Designing a minibinder for an archaeal YbaK/aminoacyl-tRNA synthetase-associated domain-containing protein

Target sequence: MENEYTKKLQDYIRRNGVDCSLFTYDDSCHSVQAACKATGAAPEEFVKSICFMADDGIVVAIVRGCDRVLPRRIGEALEAPVPRIARACEVLSHTGFPAGGVPPIGFDACFLIDEAVLELPCVWAGGGSDSGLIKIAPEEIIRHTGARRTRLT

Starting binder sequence: MSLKESLQKDLKELTEEEIQEGVDLIKKVLGPDDSKIEVEIDKDVGFGDYIVFIKKKENGKEIEYVFYFDAQNGEWEFYNVEEN

Predicted structure:
């Protein structure tokens, strides 16, 4: 029933005392529509973790699902060359979670969180796999990742 | 396999209109000839978003174009070009 990525994230949450809820579902939460049906949440409550490869590792951009990341703003925030979008294999190897399920916590990376996300009291995000979702406050994300607050969109 | 067939194969959750819009944008950026391109798709970033890499060989170099599909808005965006 529980896959290895969901268990990995649960272990991180417990070990680090993260104030959040992790849910697993029988069906895939692959689309916003499926996620809304599974959770009862509005589409505006969802965020995505978009991974980029920089010279010194993976950068995770956390933005609202309705927003688009401007990669040059990542370069500006980091005072570094504009990073490229990570490949699925790089996502898995650097985060420990598969593309499509990357949570906003649970691994070491350079985290950036868009200012628009901080306007939400709570968000839904990838929960380790395509059948898992995490509900978490943006400030809790910052507390556990050190995510930098910046304008990414 | 045509560009459209490649996108349809891997982006099964998109509507026919969304697929066609992707084809149109890719051809606008690369030109109408899709005979020498290779499509690679990262399945999703989360909640149905997709990153589409289009590789094309020109003059012995491999050029990679990166496109993003925003599922919530049903829109495609051209991100950048990388030379490898």
């Amino acid at each position: 029933m529980e896959n290895e990525y969901t268990k990995k994230l649960q272990d991180y949450i417990r070990r680090n005392g993260v104030d959040c809820s992790l849910f697993t579902y029988d069906d895939s939460c692959h689309s916003v529509q499926a996620a809304c049906k599974a959770t009862g949440a509005a589409p505006e409550e969802f965020v995505k973790s978009i991974c980029f490869m920089a010279d010194d590792g993976i950068v995770v951009a956390i933005v609202r699902g309705c927003d688009r990341v401007l990669p040059r703003r990542i370069g500006e925030a980091l005072e570094a060359p504009v990073p490229r979008i990570a490949r699925a294999c790089e996502v898995l190897s650097h985060t420990g979670f598969p593309a499509g399920g990357v949570p906003p916590i649970g691994f070491d990376a350079c985290f950036l969180i868009d200012e628009a996300v901080l306007e939400l009291p709570c968000v839904w995000a990838g929960g380790g796999s395509d059948s898992g979702l995490i509900k978490i406050a943006p400030e809790e994300i910052i507390r556990h990742t050190g995510a930098r607050r910046t304008r990414l969109t | 396999m045509s560009l459209k067939e490649s996108l349809q194969k891997d982006l099964k959750e998109l509507t026919e209109e969304e697929i066609q819009e992707g084809v149109d944008l890719i051809k606008k950026v690369l030109g109408p000839d899709d005979s020498k391109i290779e499509v690679e798709i990262d399945k999703d970033v989360g909640f149905g978003d997709y990153i589409v890499f289009i590789k094309k060989k020109e003059n012995g170099k491999e050029i990679e174009y990166v496109f993003y599909f925003d599922a919530q808005n049903g829109e495609w965006e051209f991100y950048n070009v990388e030379e490898n």

All structures here are computed, so every effect on binding is a prediction rather than a measurement.

1. G46P ranks far worse than the starting design, our initial reference. The binder's loop residue Gly46 only grazes target Gly100, and with proline the complex cannot be modeled reliably. Proline restricts the backbone, which this version of the loop may not accommodate.

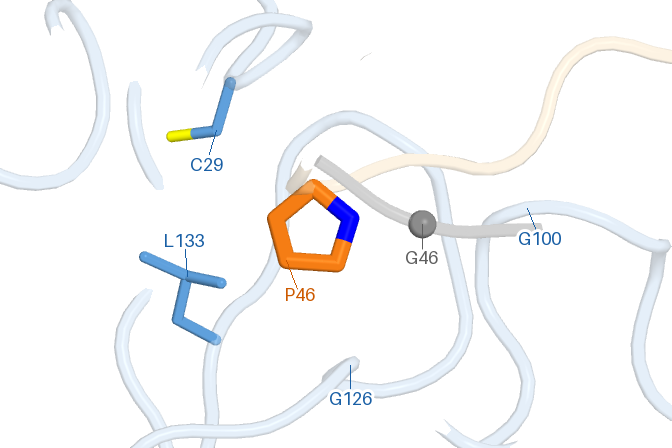
G46P near target Gly100, Gly126 and Leu133, with the old side chain gray, the new one orange and target residues blue. Dashes in these pictures mark polar contacts in a single prediction; some don't hold up in repeat predictions, and the text doesn't count them.

2. With K43P, V45S and Q72Y, predicted binding is weaker. Binder Pro43 gains contact with target His30, Ala99 and Gly100, and Tyr72 reaches target Val32 and Pro43. Ser45 trades valine's contact with target Ile50 for backbone hydrogen bonds nearby. Binder Phe47 loses its backbone bond to target Val32, which may offset these gains.

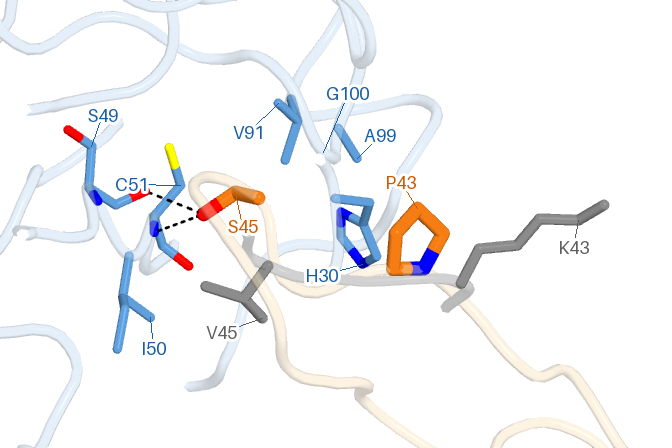
V45S and K43P with target His30, Ser49, Ile50, Cys51 and Gly100.

3. D42E, E64G and E75N leave the ranking essentially unchanged, and the reference stays. Binder Glu42 keeps aspartate's hydrogen bond to the backbone of target Ala88. The other replacements remove salt bridges to target Arg87 and Arg68, suggesting that neither is essential.

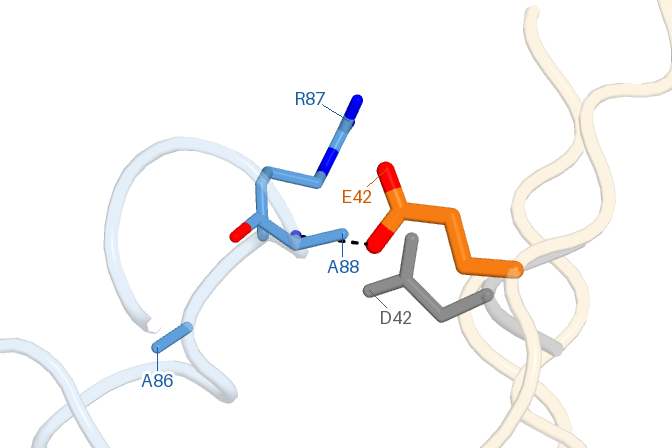
D42E beside target Ala86, Arg87 and Ala88.

4. The predicted effect of F53Y, E77A and E82Q is negative. On the binder's strands, Tyr53 keeps phenylalanine's contact with target Arg87 but loses Ile85, Ala77 cannot form the salt bridge to target Arg68, and Gln82 hardly reaches target Arg84. Any of these losses could contribute.

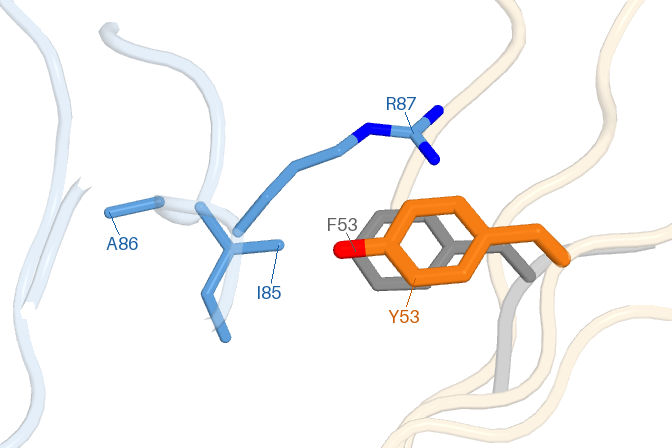
F53Y beside target Ile85, Ala86 and Arg87.

5. V45M, F53R and Y68E together rank worse. Binder Met45 makes only glancing contacts where valine rested against target Ile50, and Arg53 brings positive charge close to target Arg87. Binder Glu68 gains a salt bridge to target Arg68 but gives up tyrosine's contacts with Lys48 and Ile50. Lost nonpolar contact and charge repulsion are plausible costs.

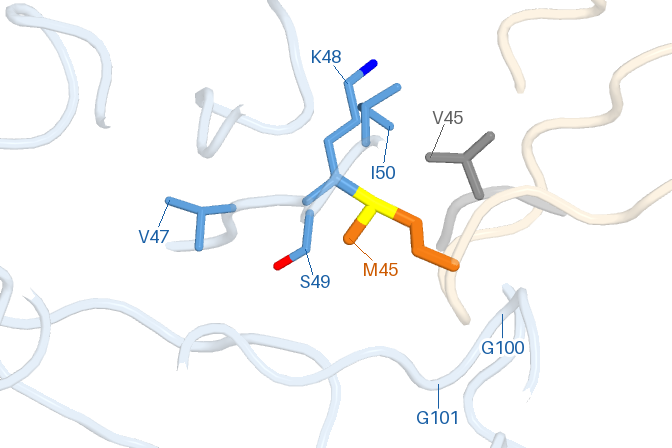
V45M among target Lys48, Ser49, Ile50 and Gly100.

6. Predicted binding is much weaker with V45N, F47S and E82W. No reliable complex emerges, so only the old contacts offer clues. Binder Phe47 lay against target Val32, Ala35, Phe46, Ala125 and Leu133, a nonpolar surface that serine would cover poorly. Binder Val45 and Glu82 also had partners, in target Ile50 and Arg84.

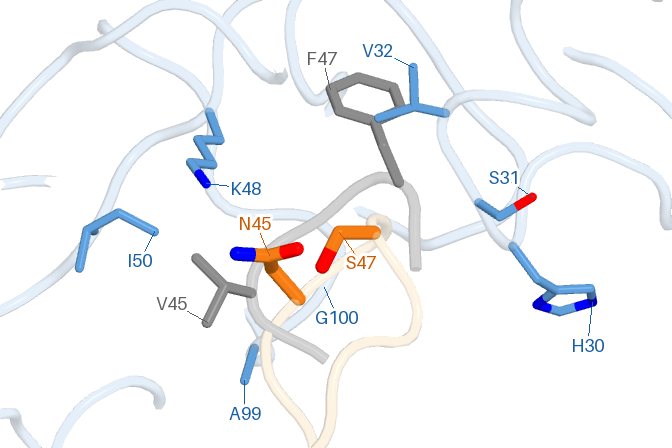
F47S and V45N near target Val32, Lys48, Ile50 and Gly100.

7. V45S alone has a negative predicted effect. The smaller, polar side chain loses target Ile50, while binder Phe47 loses its backbone bond to target Val32 and its contact with Ala125. In the starting loop, valine probably helps position its neighbors.

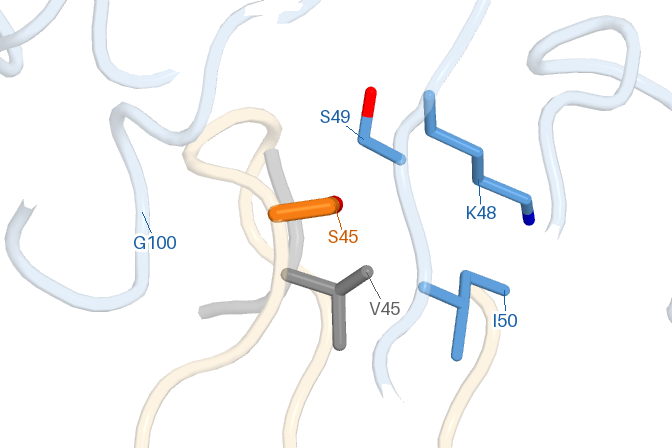
V45S near target Lys48, Ser49, Ile50 and Gly100.

8. D44A, G46P and Q72Y rank better, and this variant becomes the reference. Binder Ala44 loses a backbone bond to target Gly100, but Pro46 now sits against target Gly100, Gly126 and Leu133. Where glutamine engaged target Cys66, Tyr72 also covers Val32, Pro43 and Gly65 and hydrogen-bonds to the Pro43 backbone. Since G46P alone ranks far worse, its effect appears to depend on the accompanying replacements.

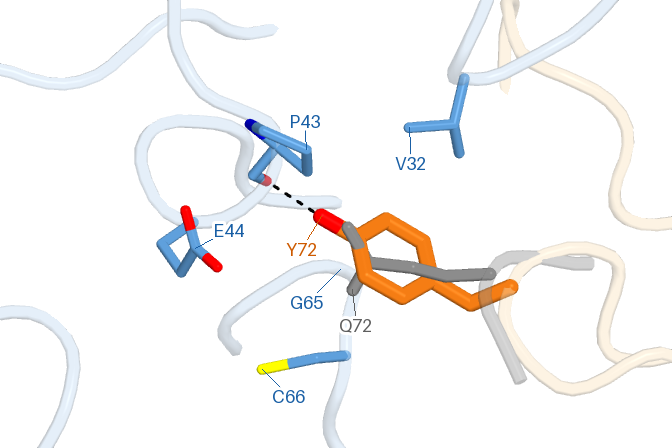
Q72Y with target Val32, Pro43, Gly65 and Cys66.

9. The combination V45L, F47S and G48S weakens predicted binding. Binder Leu45 shifts from target Lys48 to Gly100 and Asp130, and Ser47 loses the ring's contacts with target Ser31 and Phe46. Ser48 adds a hydrogen bond to the backbone of target His30, apparently too little compensation.

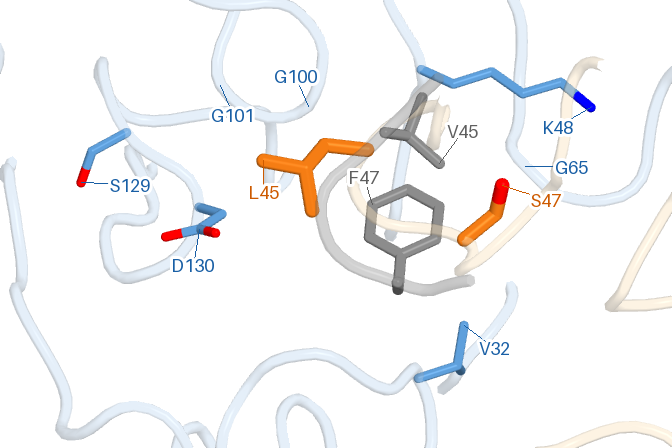
V45L and F47S with target Val32, Lys48, Gly100 and Asp130.

10. For E13D, D49V and E82D, the predicted effect is strongly negative. Binder Asp13 hydrogen-bonds to target His30, which glutamate already touched. Val49 cannot keep the salt bridge to target Lys48, and the shorter Asp82 loses the one to target Arg84. Those broken charge pairs are the likeliest explanation.

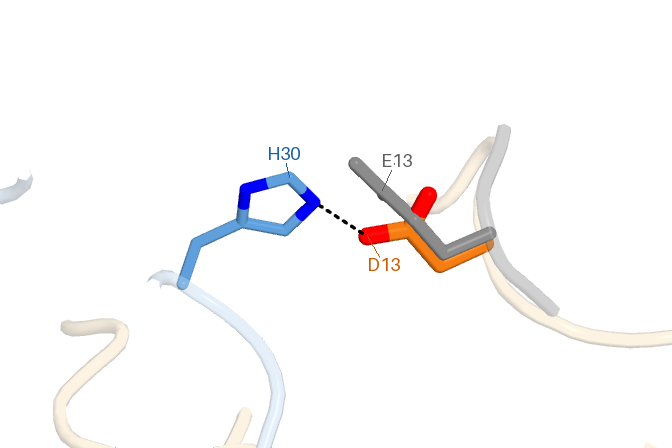
E13D beside target His30.

11. D42Y makes predicted binding much stronger and is carried into the reference. Aspartate on the binder's first strand touched target Ala88 and bonded to its backbone. Tyrosine spreads across target Arg87, Ala88 and Ala99 and hydrogen-bonds to the Ala86 backbone, while binder Glu40 takes over the bond to Ala88. The ring probably helps by covering more nonpolar surface.

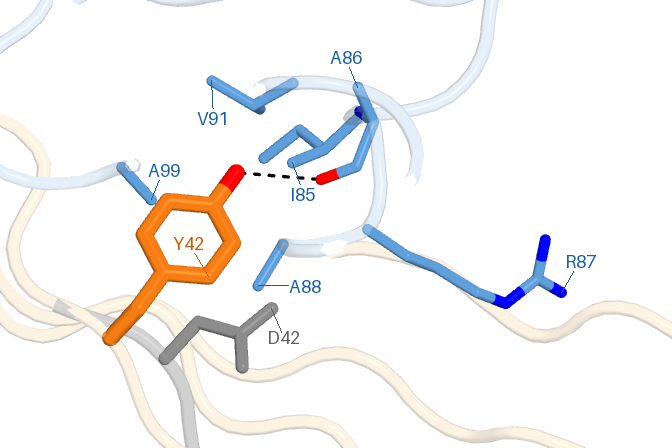
D42Y with target Ala86, Arg87, Ala88 and Ala99.

12. V45S, F47T and N73R rank better, giving a new reference. Binder Ser45 keeps valine's contact with target Lys48. Thr47 covers less than phenylalanine but retains target Val32, including the backbone bond, and Phe46. Arg73 improves on asparagine's faint contact by bonding to the backbone of target Cys66, despite the nearby positive Arg68. Binder Lys43 also gains target Cys29 and Gly100, so the benefit may come from the loop settling differently.

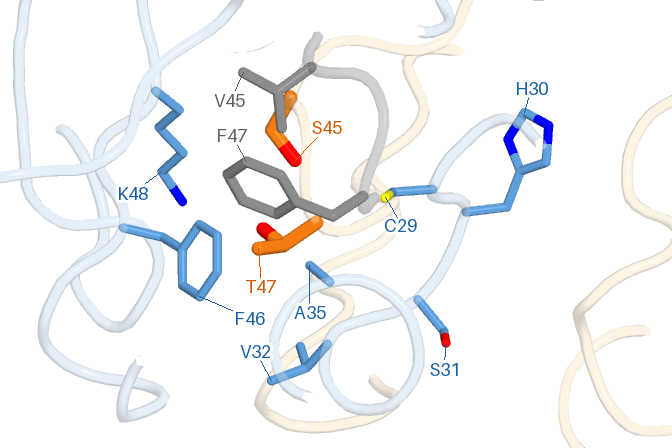
F47T and V45S with target Cys29, Val32, Phe46 and Lys48.

13. E13P, K43P and F53M have a neutral predicted effect and are not kept. Binder Pro13 loosens the contact with target His30, while Met53 keeps target Arg87 and adds Ile85. Pro43 loses lysine's salt bridge to target Asp130 but keeps the backbone bond to Gly100, which may matter more.

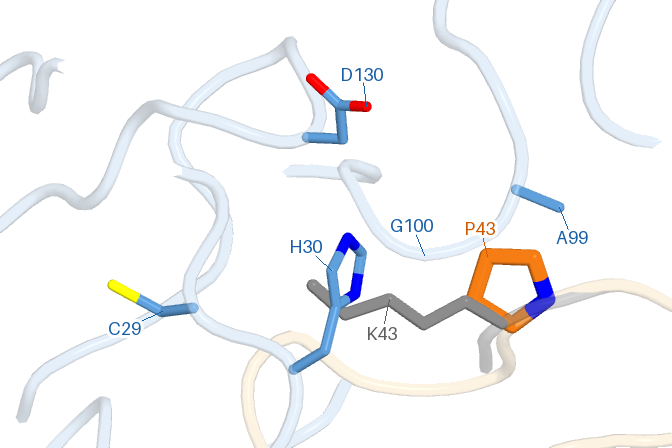
K43P near target Cys29, His30, Gly100 and Asp130.

14. The ranking holds level with G48S, V66T and Y79F, so the reference stands. Binder Ser48 adds a bond to the backbone of target Cys29, and Thr66 makes firmer contact with target Ile85. Without the hydroxyl, Phe79 loses the bond to target Val69, but it keeps Pro71 and Ile85 and adds Phe52. Gains and losses may cancel.

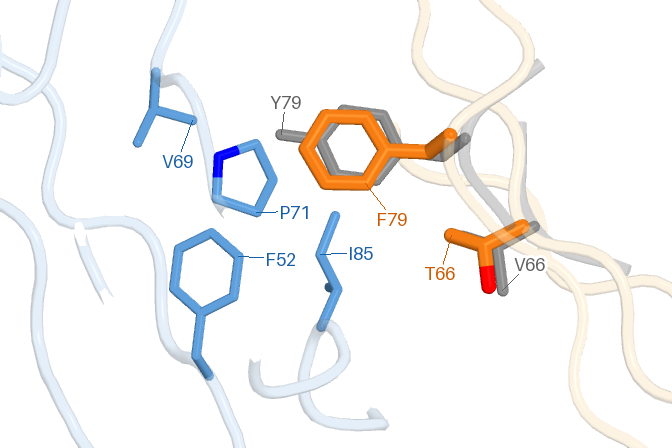
Y79F and V66T with target Phe52, Val69, Pro71 and Ile85.

15. Y42F, K43P and T47M leave predicted binding about the same, and the reference is retained. Binder Phe42 loses the bond to target Ala86 but covers the same residues as tyrosine, suggesting that the ring matters more than the hydroxyl. Pro43 and Met47 preserve the backbone bonds to target Gly100 and Val32.

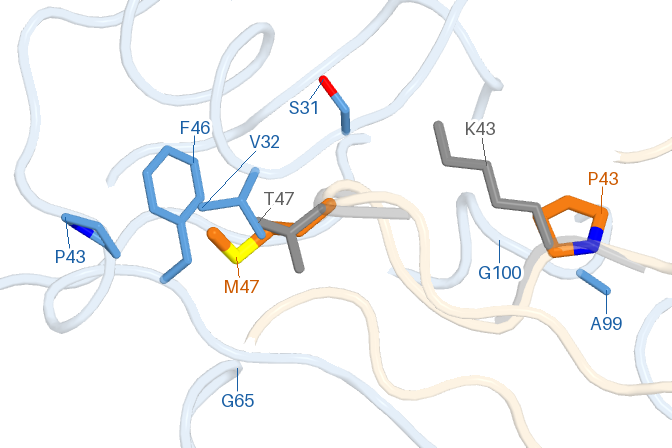
T47M and K43P with target Val32, Pro43, Phe46 and Gly100.

16. K43Y, T47Q and Y68D rank far worse. Binder Tyr43 bonds to the backbone of target Cys29 and His30 but loses the Asp130 salt bridge. Gln47 loses the backbone bond to target Val32, and Asp68 gives up tyrosine's light contacts. Binder Tyr72 also loses its bond to target Pro43. Similar losses occur in neutral variants, so the contacts do not explain the size of the drop.

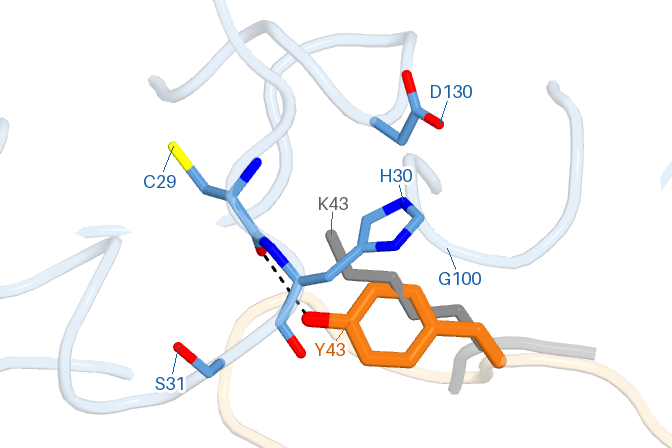
K43Y with target Cys29, His30, Gly100 and Asp130.

17. With D49T, predicted binding is weaker. The binder's salt bridge to target Lys48 becomes a hydrogen bond from neutral threonine, and binder Pro46 loses contact with that lysine. Together with the variant containing D49V, this argues for a negative charge here.

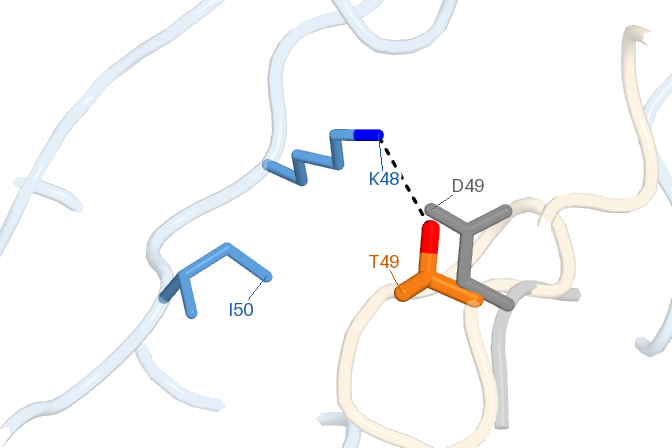
D49T beside target Lys48 and Ile50.

18. K43V, R73Y and Y79L make no clear difference to the ranking and are not kept. Binder Val43 loses the salt bridge to target Asp130 but holds the backbone bond to Gly100. Tyr73 keeps the bond to target Cys66 without a charge near Arg68, and Leu79 retains only target Ile85. These positions seem fairly tolerant.

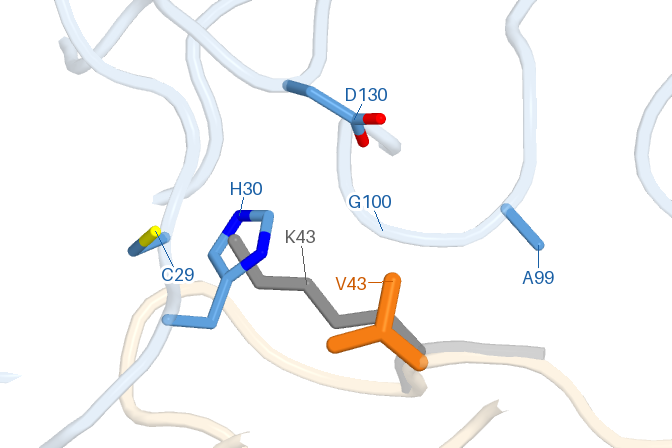
K43V near target Cys29, His30, Gly100 and Asp130.

The best design is variant 12, which carries D42Y, D44A, V45S, G46P, F47T, Q72Y and N73R. It ranks far better than the start, and its interface is predicted with confidence.

Final binder sequence: MSLKESLQKDLKELTEEEIQEGVDLIKKVLGPDDSKIEVEIYKASPTGDYIVFIKKKENGKEIEYVFYFDAYRGEWEFYNVEEN

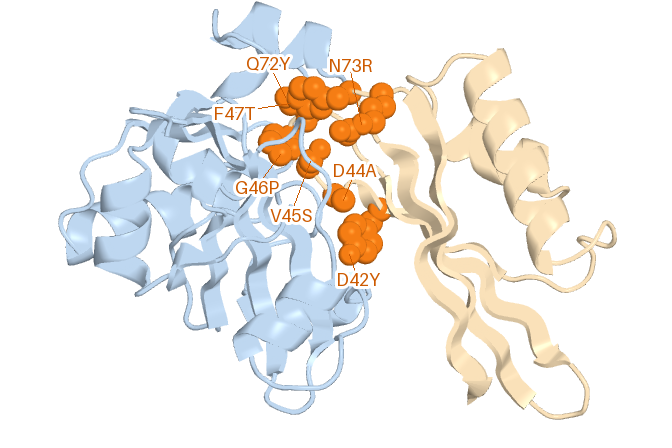
The final complex, with the target pale blue, the binder pale orange and side chains that differ from the start shown as orange spheres.

The predictions most clearly favor an aromatic ring at binder position 42, lying over target Arg87, Ala88 and Ala99, and an acidic residue at 49, paired with target Lys48. Between them, positions 43 and 47 make backbone bonds to target Gly100 and Val32. Lysine, proline or valine can serve at 43, and threonine or methionine at 47. Binder Pro46 and Tyr72 add contact with target Leu133 and with the patch around Val32 and Pro43, although their benefit is seen only in combination. Binder Ile51 and a large, mostly nonpolar residue at 79 cover target Ile85, while Glu82 meets target Arg84.

The predictions argue against removing the charge at binder position 49, and against introducing Ser45 or Pro46 alone into the starting loop, whose residues seem to work as a unit. Serine at 47, an acid at 68, arginine at 53 and replacements of Glu82 also look unfavorable, but each appears only alongside other changes, so its own cost remains uncertain.